The binder, a nanobody, covers a surface of the Rhodococcus YbaB/EbfC DNA-binding family protein made up of a β-strand, the helices and loop that follow it, and a few neighboring residues.

Target sequence: MNSGHQMDLVVERATGMANHLEDALHNLTRARARVTHESGLVSVEVDENGGMSGLWITESIAHVDSRELAAMITATAARAAQMVADRRERILASLQAAFTD

Starting nanobody sequence: QVQLVESGGGLVQPGGSLRLSCAASGFDINMWIINWVRQPPGKGLEWVSGILVKIGTKVYADSVEGRFTIIRDNDKKMVYLQMTSLKTEDTAVYYCAKDVFINYHGPYPGPRHEGQGTQVTVSS

Structure prediction before any mutation:
């Protein structure tokens, strides 16, 4: 026999899953990474899709050849994008775990 | 006496185009980032686009990507903002600023505009 207590438990579970989904969507749209190149000359931030959303430089870039500077920025952005990808995977795993409980 | 002077604003209909100019003096723009920021009526400053002048690396705010293009001219010490497909939401005073970062997120005391700005009005 379906009781009011059984219905309340179903509603509680559904509400918890909705909250987890909202949290995961919020965190996925805010998953960003900022990486500083080991030289300390530049820092790059990437957004949730791995695209560059920020760049920071020092005045010392005046002494860096343009080709080398471009390579520094590209390498730093790639590292930041990998960090975002790793964070997205952790968020998705956490969401998956919530739905299996 | 570092100076950045904005020009090229005006009144334009929706869907129109304008090119803003940022004239730099008193410093070597090749060593810096130049940002465009805007202030819509009654609102705070909103970052639009930035360029690392030395190598031409560019970043755009989501709201303008695909419509605006930031352009450098190192010989003339100029940075331009080519705006197309203008919307009423683009109405603002536009400023250019010398910076060490392109960052529309995170801790920063805010973009610093160095001139009077140039008014862009998009209206039917």
């Amino acid at each position: 026999m379906n009781s009011g207590h059984q219905m309340d438990l179903v509603v509680e579970r559904a509400t918890g899953m909705a909250n987890h989904l909202e949290d995961a969507l919020h965190n996925l749209t805010r998953a960003r990474a900022r990486v500083t190149h080991e030289s300390g000359l530049v820092s790059v931030e990437v957004d949730e899709n791995g695209g560059m959303s920020g760049l920071w430089i020092t005045e010392s870039i005046a002494h860096v050849d343009s080709r080398e500077l471009a390579a520094m920025i590209t390498a730093t952005a790639a590292r930041a994008a990998q960090m975002v990808a790793d964070r997205r995977e952790r968020i998705l795993a956490s969401l998956q775990a919530a739905f299996t409980d | 006496q570092v100076q950045l002077v904005e020009s090229g604003g005006g009144l334009v209909q929706p869907g129109g185009s304008l090119r803003l100019s940022c004239a730099a003096s008193g410093f070597d723009i090749n060593m810096w980032i130049i940002n465009w920021v805007r202030q819509p009526p009654g609102k705070g400053l909103e970052w639009v686009s930035g360029i690392l002048v030395k190598i031409g690396t560019k970043v755009y705010a989501d709201s303008v990507e695909g419509r605006f293009t930031i352009i450098r001219d190192n010989d003339k010490k100029m940075v331009y903002l080519q705006m197309t497909s203008l919307k009423t939401e683009d109405t603002a005073v536009y400023y250019c600023a010398k910076d060490v970062f392109i960052n529309y997120h995170g801790p920063y005391p805010g973009p610093r505009h160095e001139g009077q700005g140039t008014q862009v009005t998009v209206s039917s």

Residues are numbered sequentially along each chain, without an antibody numbering scheme. The target strand runs from S53 to I57, and the helical and loop region extends from E59 to I73. All structures and binding effects described here are computed, and none has been checked by experiment. Each mutant is built from and compared with the baseline, the best design so far, which is initially the starting nanobody.

## Mutant 1: F101Q

Binder F101 rests against W56 on the target strand. Changing it to glutamine is expected to reduce affinity sharply, and the complex can no longer be modeled with confidence. A flexible, polar amide is probably a poor substitute for a phenyl ring beside the broad face of tryptophan.

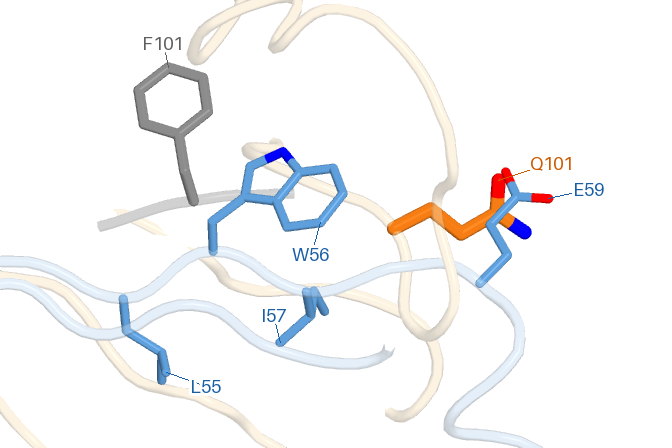
F101Q is laid onto the baseline pose near target W56, with the old side chain gray, the new one orange and target residues blue, as in all close-ups. In every panel, a dashed line is a polar contact in that particular model; some don't hold up in repeat predictions, and the text doesn't count them.

## Mutant 2: H105T

Threonine replaces binder H105, which touches the target loop residue R32. The mutant is predicted to bind worse and has no reliable docked arrangement. Flat rings can lie against arginine, and the short, branched threonine may lack the surface to do so.

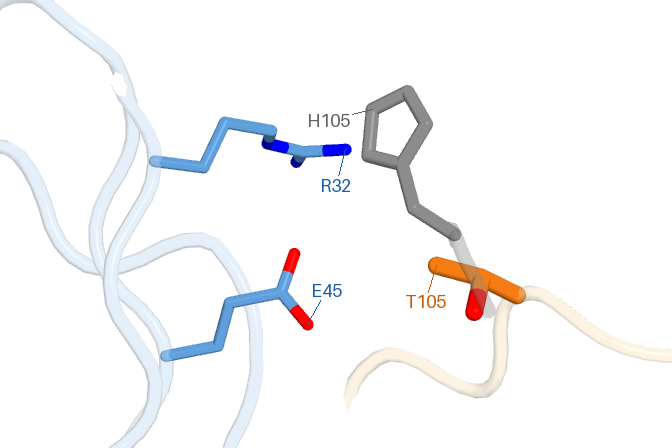
H105T is shown with target R32 and E45.

## Mutant 3: K54H

Binder K54 hydrogen-bonds to the backbone of target I61 and V64, where a helix gives way to a loop. Histidine here brings a large predicted loss, leaving the binding mode uncertain. It is shorter than lysine and mostly uncharged, so it probably cannot engage the same backbone carbonyls.

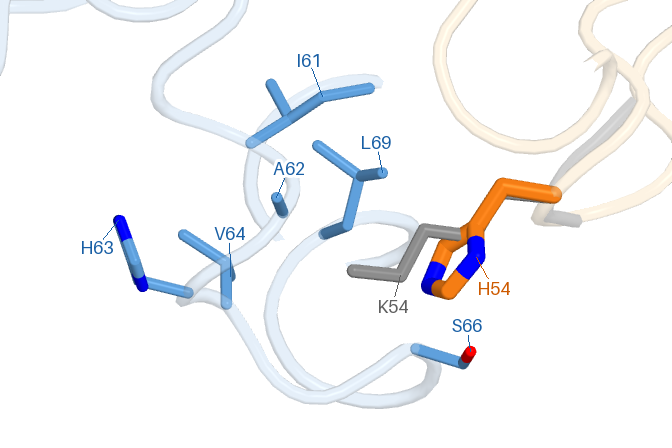
K54H is overlaid on the baseline pose beside target I61, V64 and S66.

## Mutant 4: M31V+K54Y

This pair replaces binder M31, which contacts target A62, and K54, with its bonds to the target backbone. The combination is computed to be strongly unfavorable and yields no dependable complex. Removal of the lysine amine is a plausible cause, although this mutant alone cannot separate the two mutations.

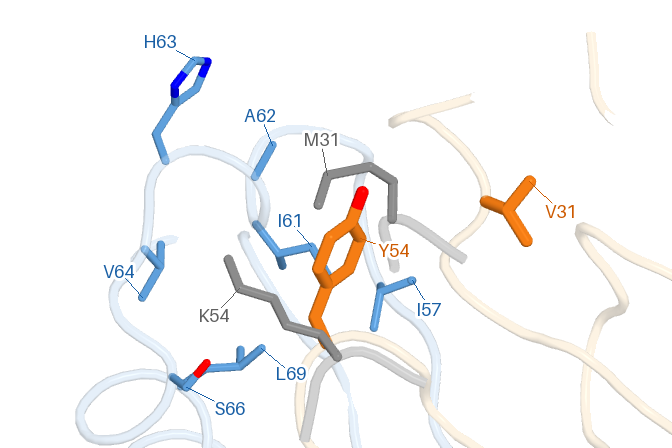
M31V+K54Y is placed on the baseline pose near target I61, A62 and V64.

## Mutant 5: I102S

Serine replaces binder I102, which both lies against target L55 and shares a main-chain hydrogen bond with it. The mutant is expected to be a much weaker binder, and its placement is unresolved. Serine retains the backbone groups needed for the bond, so the cost may come from lost nonpolar bulk or a weaker preference for an extended conformation.

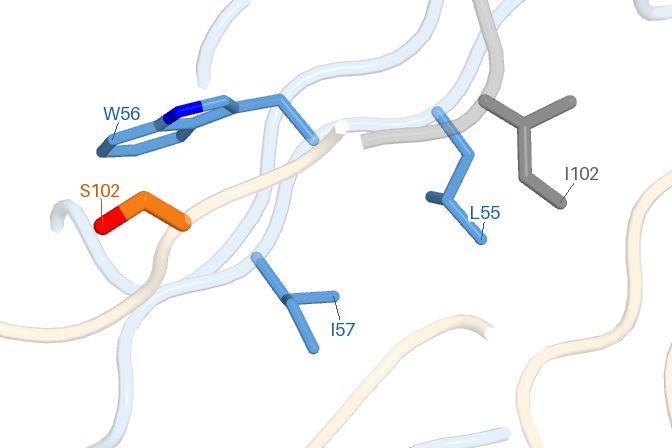
I102S is superimposed on the baseline pose alongside target L55, W56 and I57.

## Mutant 6: I102T

The same binder isoleucine, paired with target L55, becomes threonine. The predicted loss is large, with no trustworthy model of the complex. Threonine shares the β-branching of isoleucine, which suggests that branching is insufficient and that size or hydrophobicity matters.

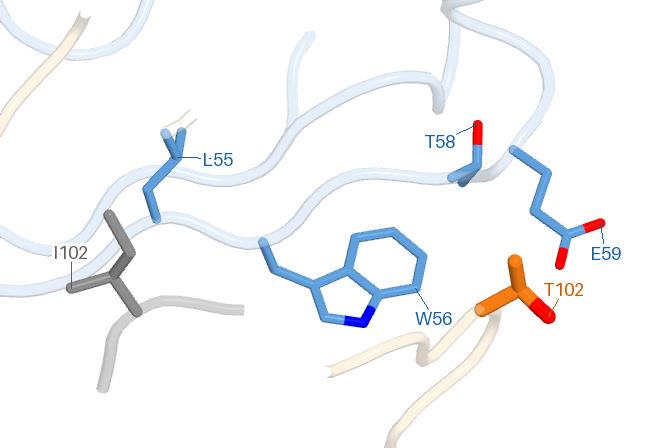
I102T is laid onto the baseline pose near target L55 and W56.

## Mutant 7: K54Y

Tyrosine now replaces binder K54, the partner of target I61 and V64, with M31 left intact. This mutant is predicted to bind far worse and cannot be placed reliably. K54Y is therefore sufficient for a large loss without M31V, probably because a rigid ring cannot mimic an amine on a long, flexible chain.

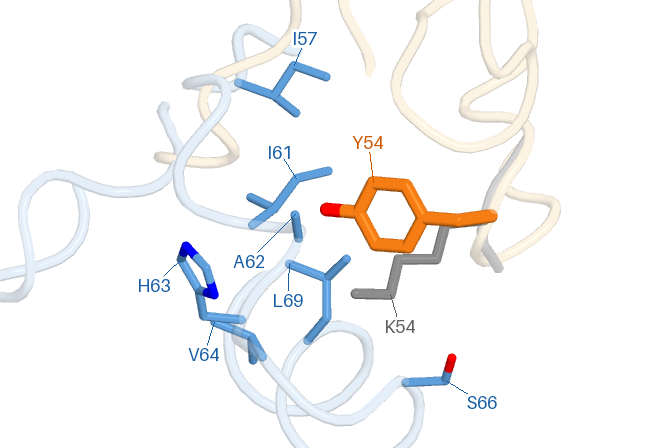
K54Y is overlaid on the baseline pose among target I61, V64, S66 and L69.

## Mutant 8: T57L

Binder T57 contacts target M52 and L55. Leucine at this position is expected to enhance affinity, and T57L enters the baseline.

Of those two partners, L57 keeps only M52. Elsewhere, binder K54 gains a backbone hydrogen bond with target S66, binder H105 meets target S53, and binder V59 loses its contacts with target M52 and S53. The longer, wholly nonpolar leucine may suit methionine better, though the surrounding adjustments could also contribute.

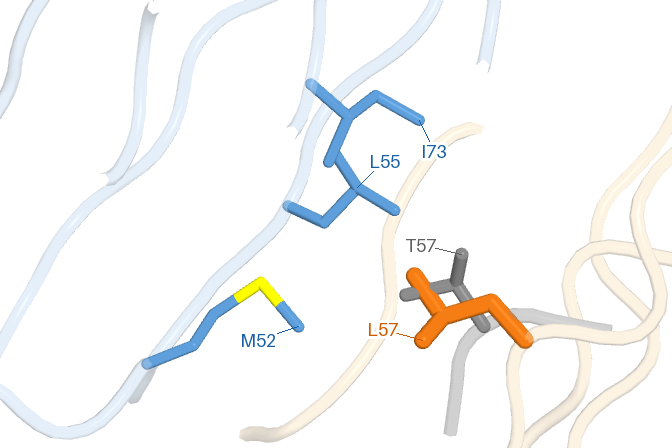
T57L is shown with target M52, L55 and I73.

## Mutant 9: I55Y

Binder I55 sits against S66, L69 and A70 on a target helix. Substituting tyrosine is computed to be highly unfavorable, and no well-defined complex emerges. The phenol ring is probably too large or too polar for this compact patch.

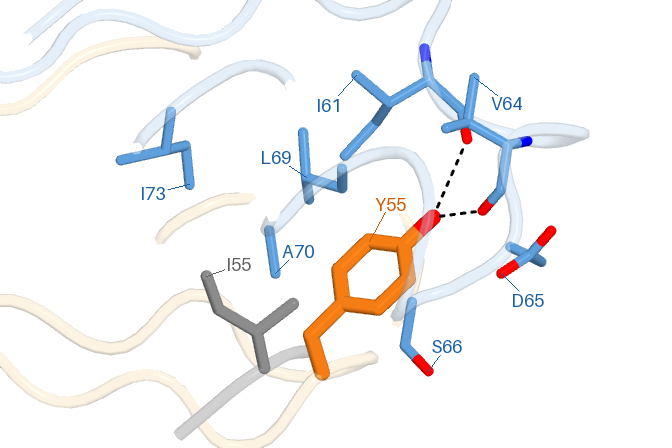
I55Y appears beside target S66, L69, A70 and I73.

## Mutant 10: I55V

Valine shortens binder I55 by one carbon at the same helical patch. Predicted affinity is essentially unchanged, and the baseline keeps isoleucine. V55 still touches target S66, L69 and A70, although the backbone bond between binder K54 and target S66 disappears. A smaller aliphatic side chain appears adequate here.

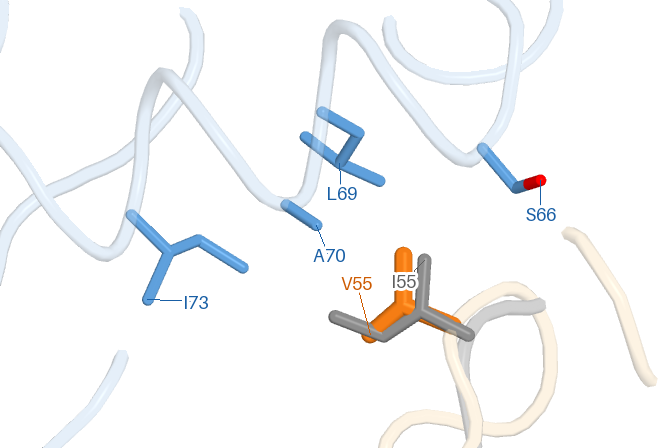
I55V is drawn with target S66, L69 and A70.

## Mutant 11: M31D+W32Y

These mutations replace binder M31 and W32, which touch target A62 and E59, respectively. The result is a predicted gain, and both are carried forward.

D31 stays against A62, while Y32 keeps the E59 contact and adds a hydrogen bond to it. Binder K54 loses its backbone bond with target S66. The tyrosine hydroxyl is a good donor for a carboxylate and may explain the gain, but neither mutation is tested alone.

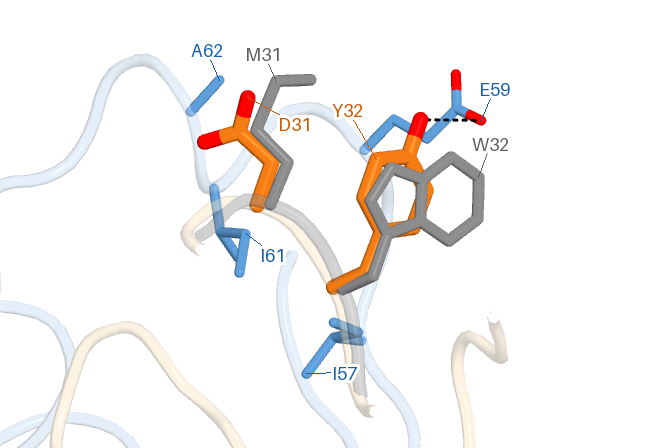
M31D+W32Y is shown near target E59 and A62.

## Mutant 12: V100Y

Binder V100 lies against target I57 and pairs with it through the backbone. With tyrosine in its place, the nanobody is predicted to bind about equally well, so valine stays. Y100 preserves both interactions and extends to target T58 and E59, but binder Y32 loses its bond and contact with E59. The gains and losses may cancel.

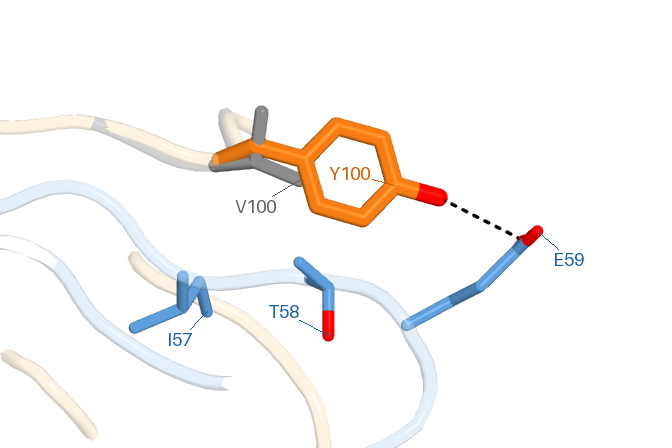
V100Y appears with target I57, T58 and E59.

## Mutant 13: L57V

Valine replaces binder L57, the partner of target M52. The mutation is expected to reduce affinity and is not retained. V57 only grazes the methionine. Since the similarly shaped threonine also ranks below leucine, reach seems to matter more than hydrophobicity alone.

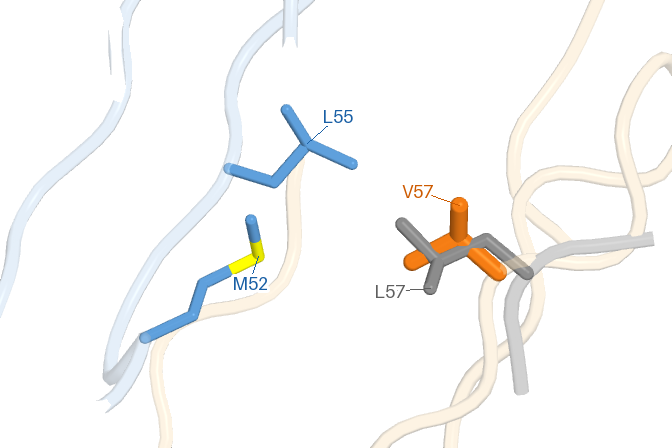
L57V is drawn beside target M52 and L55.

## Mutant 14: Y104V

In the baseline, binder Y104 contacts target S53 and forms a main-chain hydrogen bond with it. The valine mutant is expected to be a stronger binder and becomes the baseline. V104 makes the same interactions, so the contacts do not explain the gain. One possibility is that valine's preference for β-structure supports the strand pairing.

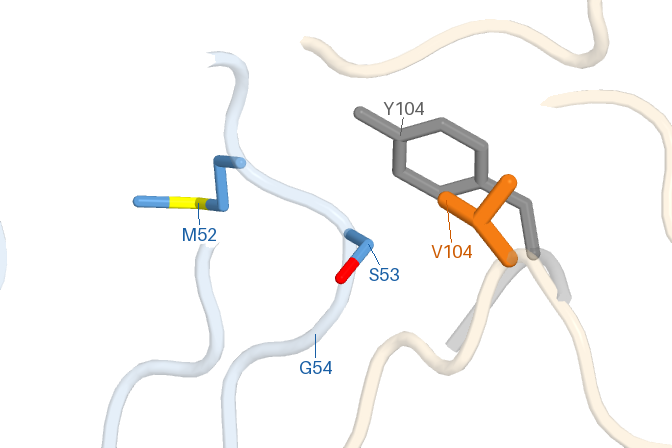
Y104V is shown alongside target M52, S53 and G54.

## Mutant 15: I55Q

Glutamine replaces binder I55 against target S66, L69 and A70. A large predicted loss follows, with no confidently modeled interface, and isoleucine remains. Covering an amide with this mostly nonpolar surface probably costs hydration that the target cannot repay.

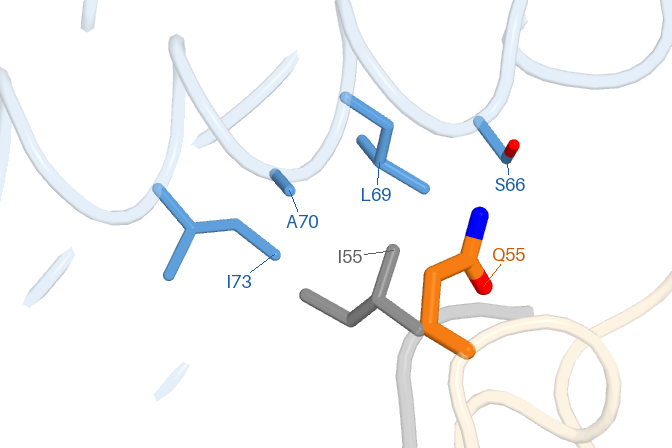
I55Q appears near target S66, L69 and A70.

## Mutant 16: H105W

Binder H105, now touching target R32 and S53, becomes tryptophan. The change is computed to be roughly neutral and is not adopted. W105 keeps both contacts and adds hydrogen bonds to target E45 and S53, without evident benefit. Taken with H105T, this suggests that a flat ring is the useful feature.

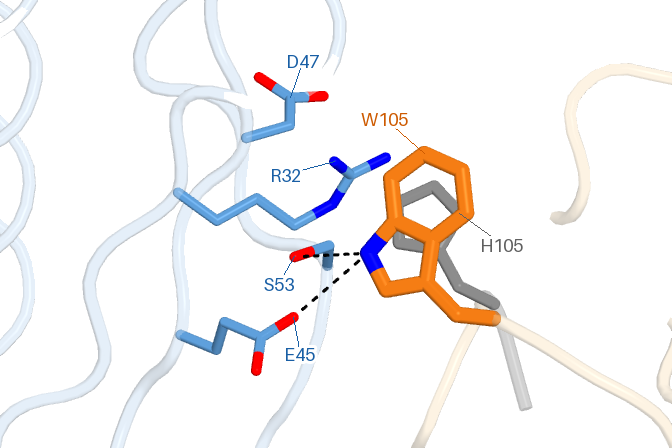
H105W is drawn among target R32, E45, D47 and S53.

## Mutant 17: V100R

Arginine replaces binder V100 opposite target I57. Little change in affinity is expected, and the baseline stands. R100 maintains the backbone bond and contact with I57 and reaches target E59, while binder Y32 again loses its interactions there. A positive charge near this glutamate apparently offers no net advantage.

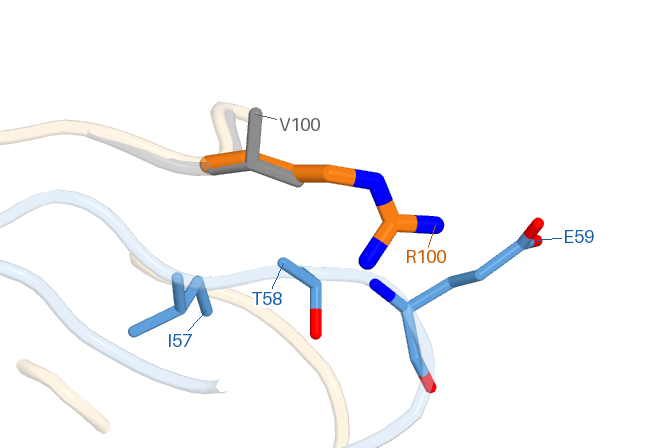
V100R is shown with target I57, T58 and E59.

## Mutant 18: V100F

Binder V100, still paired with target I57, becomes phenylalanine. Predicted binding is comparable to the baseline, which keeps valine. F100 retains the I57 interactions and adds contacts with target T58 and E59 as binder Y32 parts from E59. All three larger side chains thus seem to compete with Y32 for that residue.

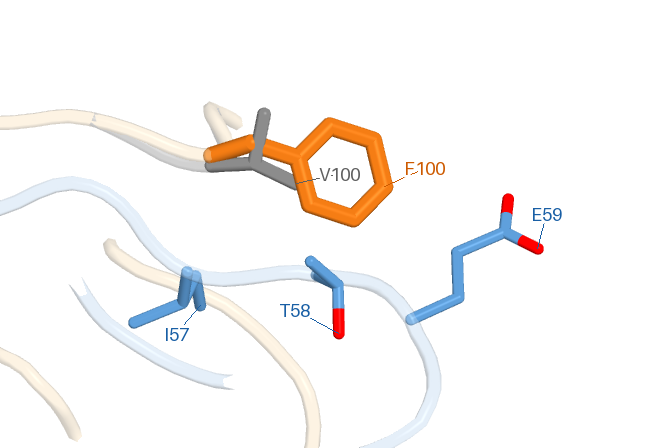
V100F appears beside target I57, T58 and E59.

## Mutant 19: D31Q+K54N

Binder D31 touches target A62, while binder K54 bonds to the backbone of target I61 and V64 and lies along S66 and L69. With glutamine and asparagine in their respective places, the nanobody is predicted to bind worse, and neither mutation is kept.

Q31 retains the A62 contact and adds a hydrogen bond to its backbone. N54 bonds to S66 and touches L69, but no longer engages I61 or V64. Losing those two bonds is the likelier cause, given the other K54 mutants, although D31Q is not isolated.

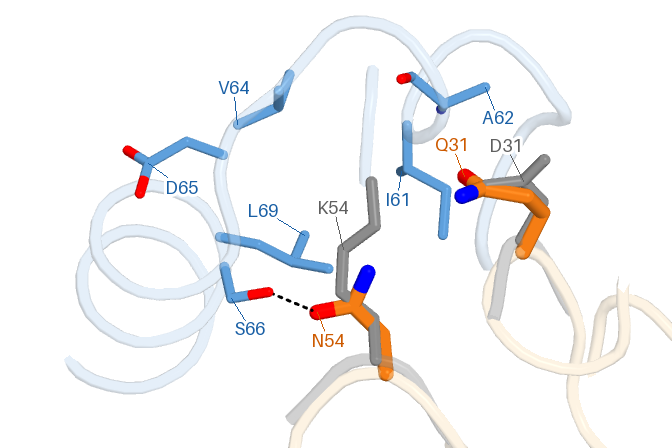
D31Q+K54N is drawn with target I61, A62, V64, S66 and L69.

## Final design and target preferences

The best design overall is M31D+W32Y+T57L+Y104V. It is predicted to bind far better than the starting nanobody, and its interface is modeled with confidence.

Final nanobody sequence: QVQLVESGGGLVQPGGSLRLSCAASGFDINDYIINWVRQPPGKGLEWVSGILVKIGLKVYADSVEGRFTIIRDNDKKMVYLQMTSLKTEDTAVYYCAKDVFINVHGPYPGPRHEGQGTQVTVSS

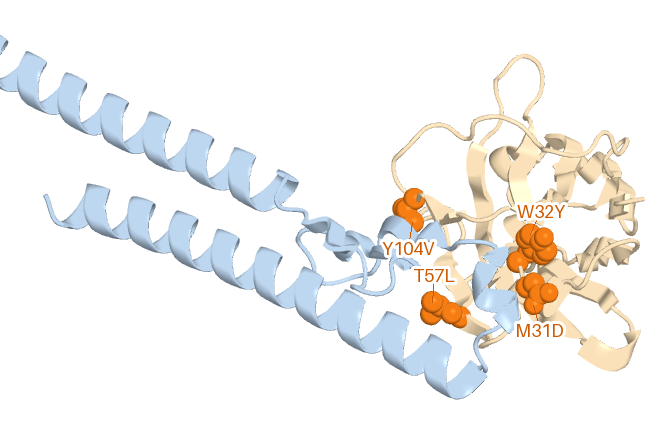
The whole final complex shows the target in pale blue, the binder in pale orange and the side chains that differ from the start as orange spheres.

The predictions favor a binder that pairs with the target strand, with backbone hydrogen bonds from binder positions 100, 102 and 104 to target I57, L55 and S53. Along this binder segment they favor an aromatic F101 against target W56, a hydrophobic isoleucine at 102, valine over tyrosine at 104, and a ring at 105 beside target R32. Position 100 accepts larger side chains without a predicted gain.

Beyond the strand, the models prefer binder K54 for reaching the backbone of target I61 and V64, isoleucine or valine at binder position 55 against the helix, and binder L57 for reaching target M52. Binder D31 and Y32 are favored as a pair beside target A62 and E59. The changes computed to be most worth avoiding are rings at binder position 54, tyrosine or glutamine at 55, and polar replacements at 101 or 102, followed by short side chains at 57 or 105.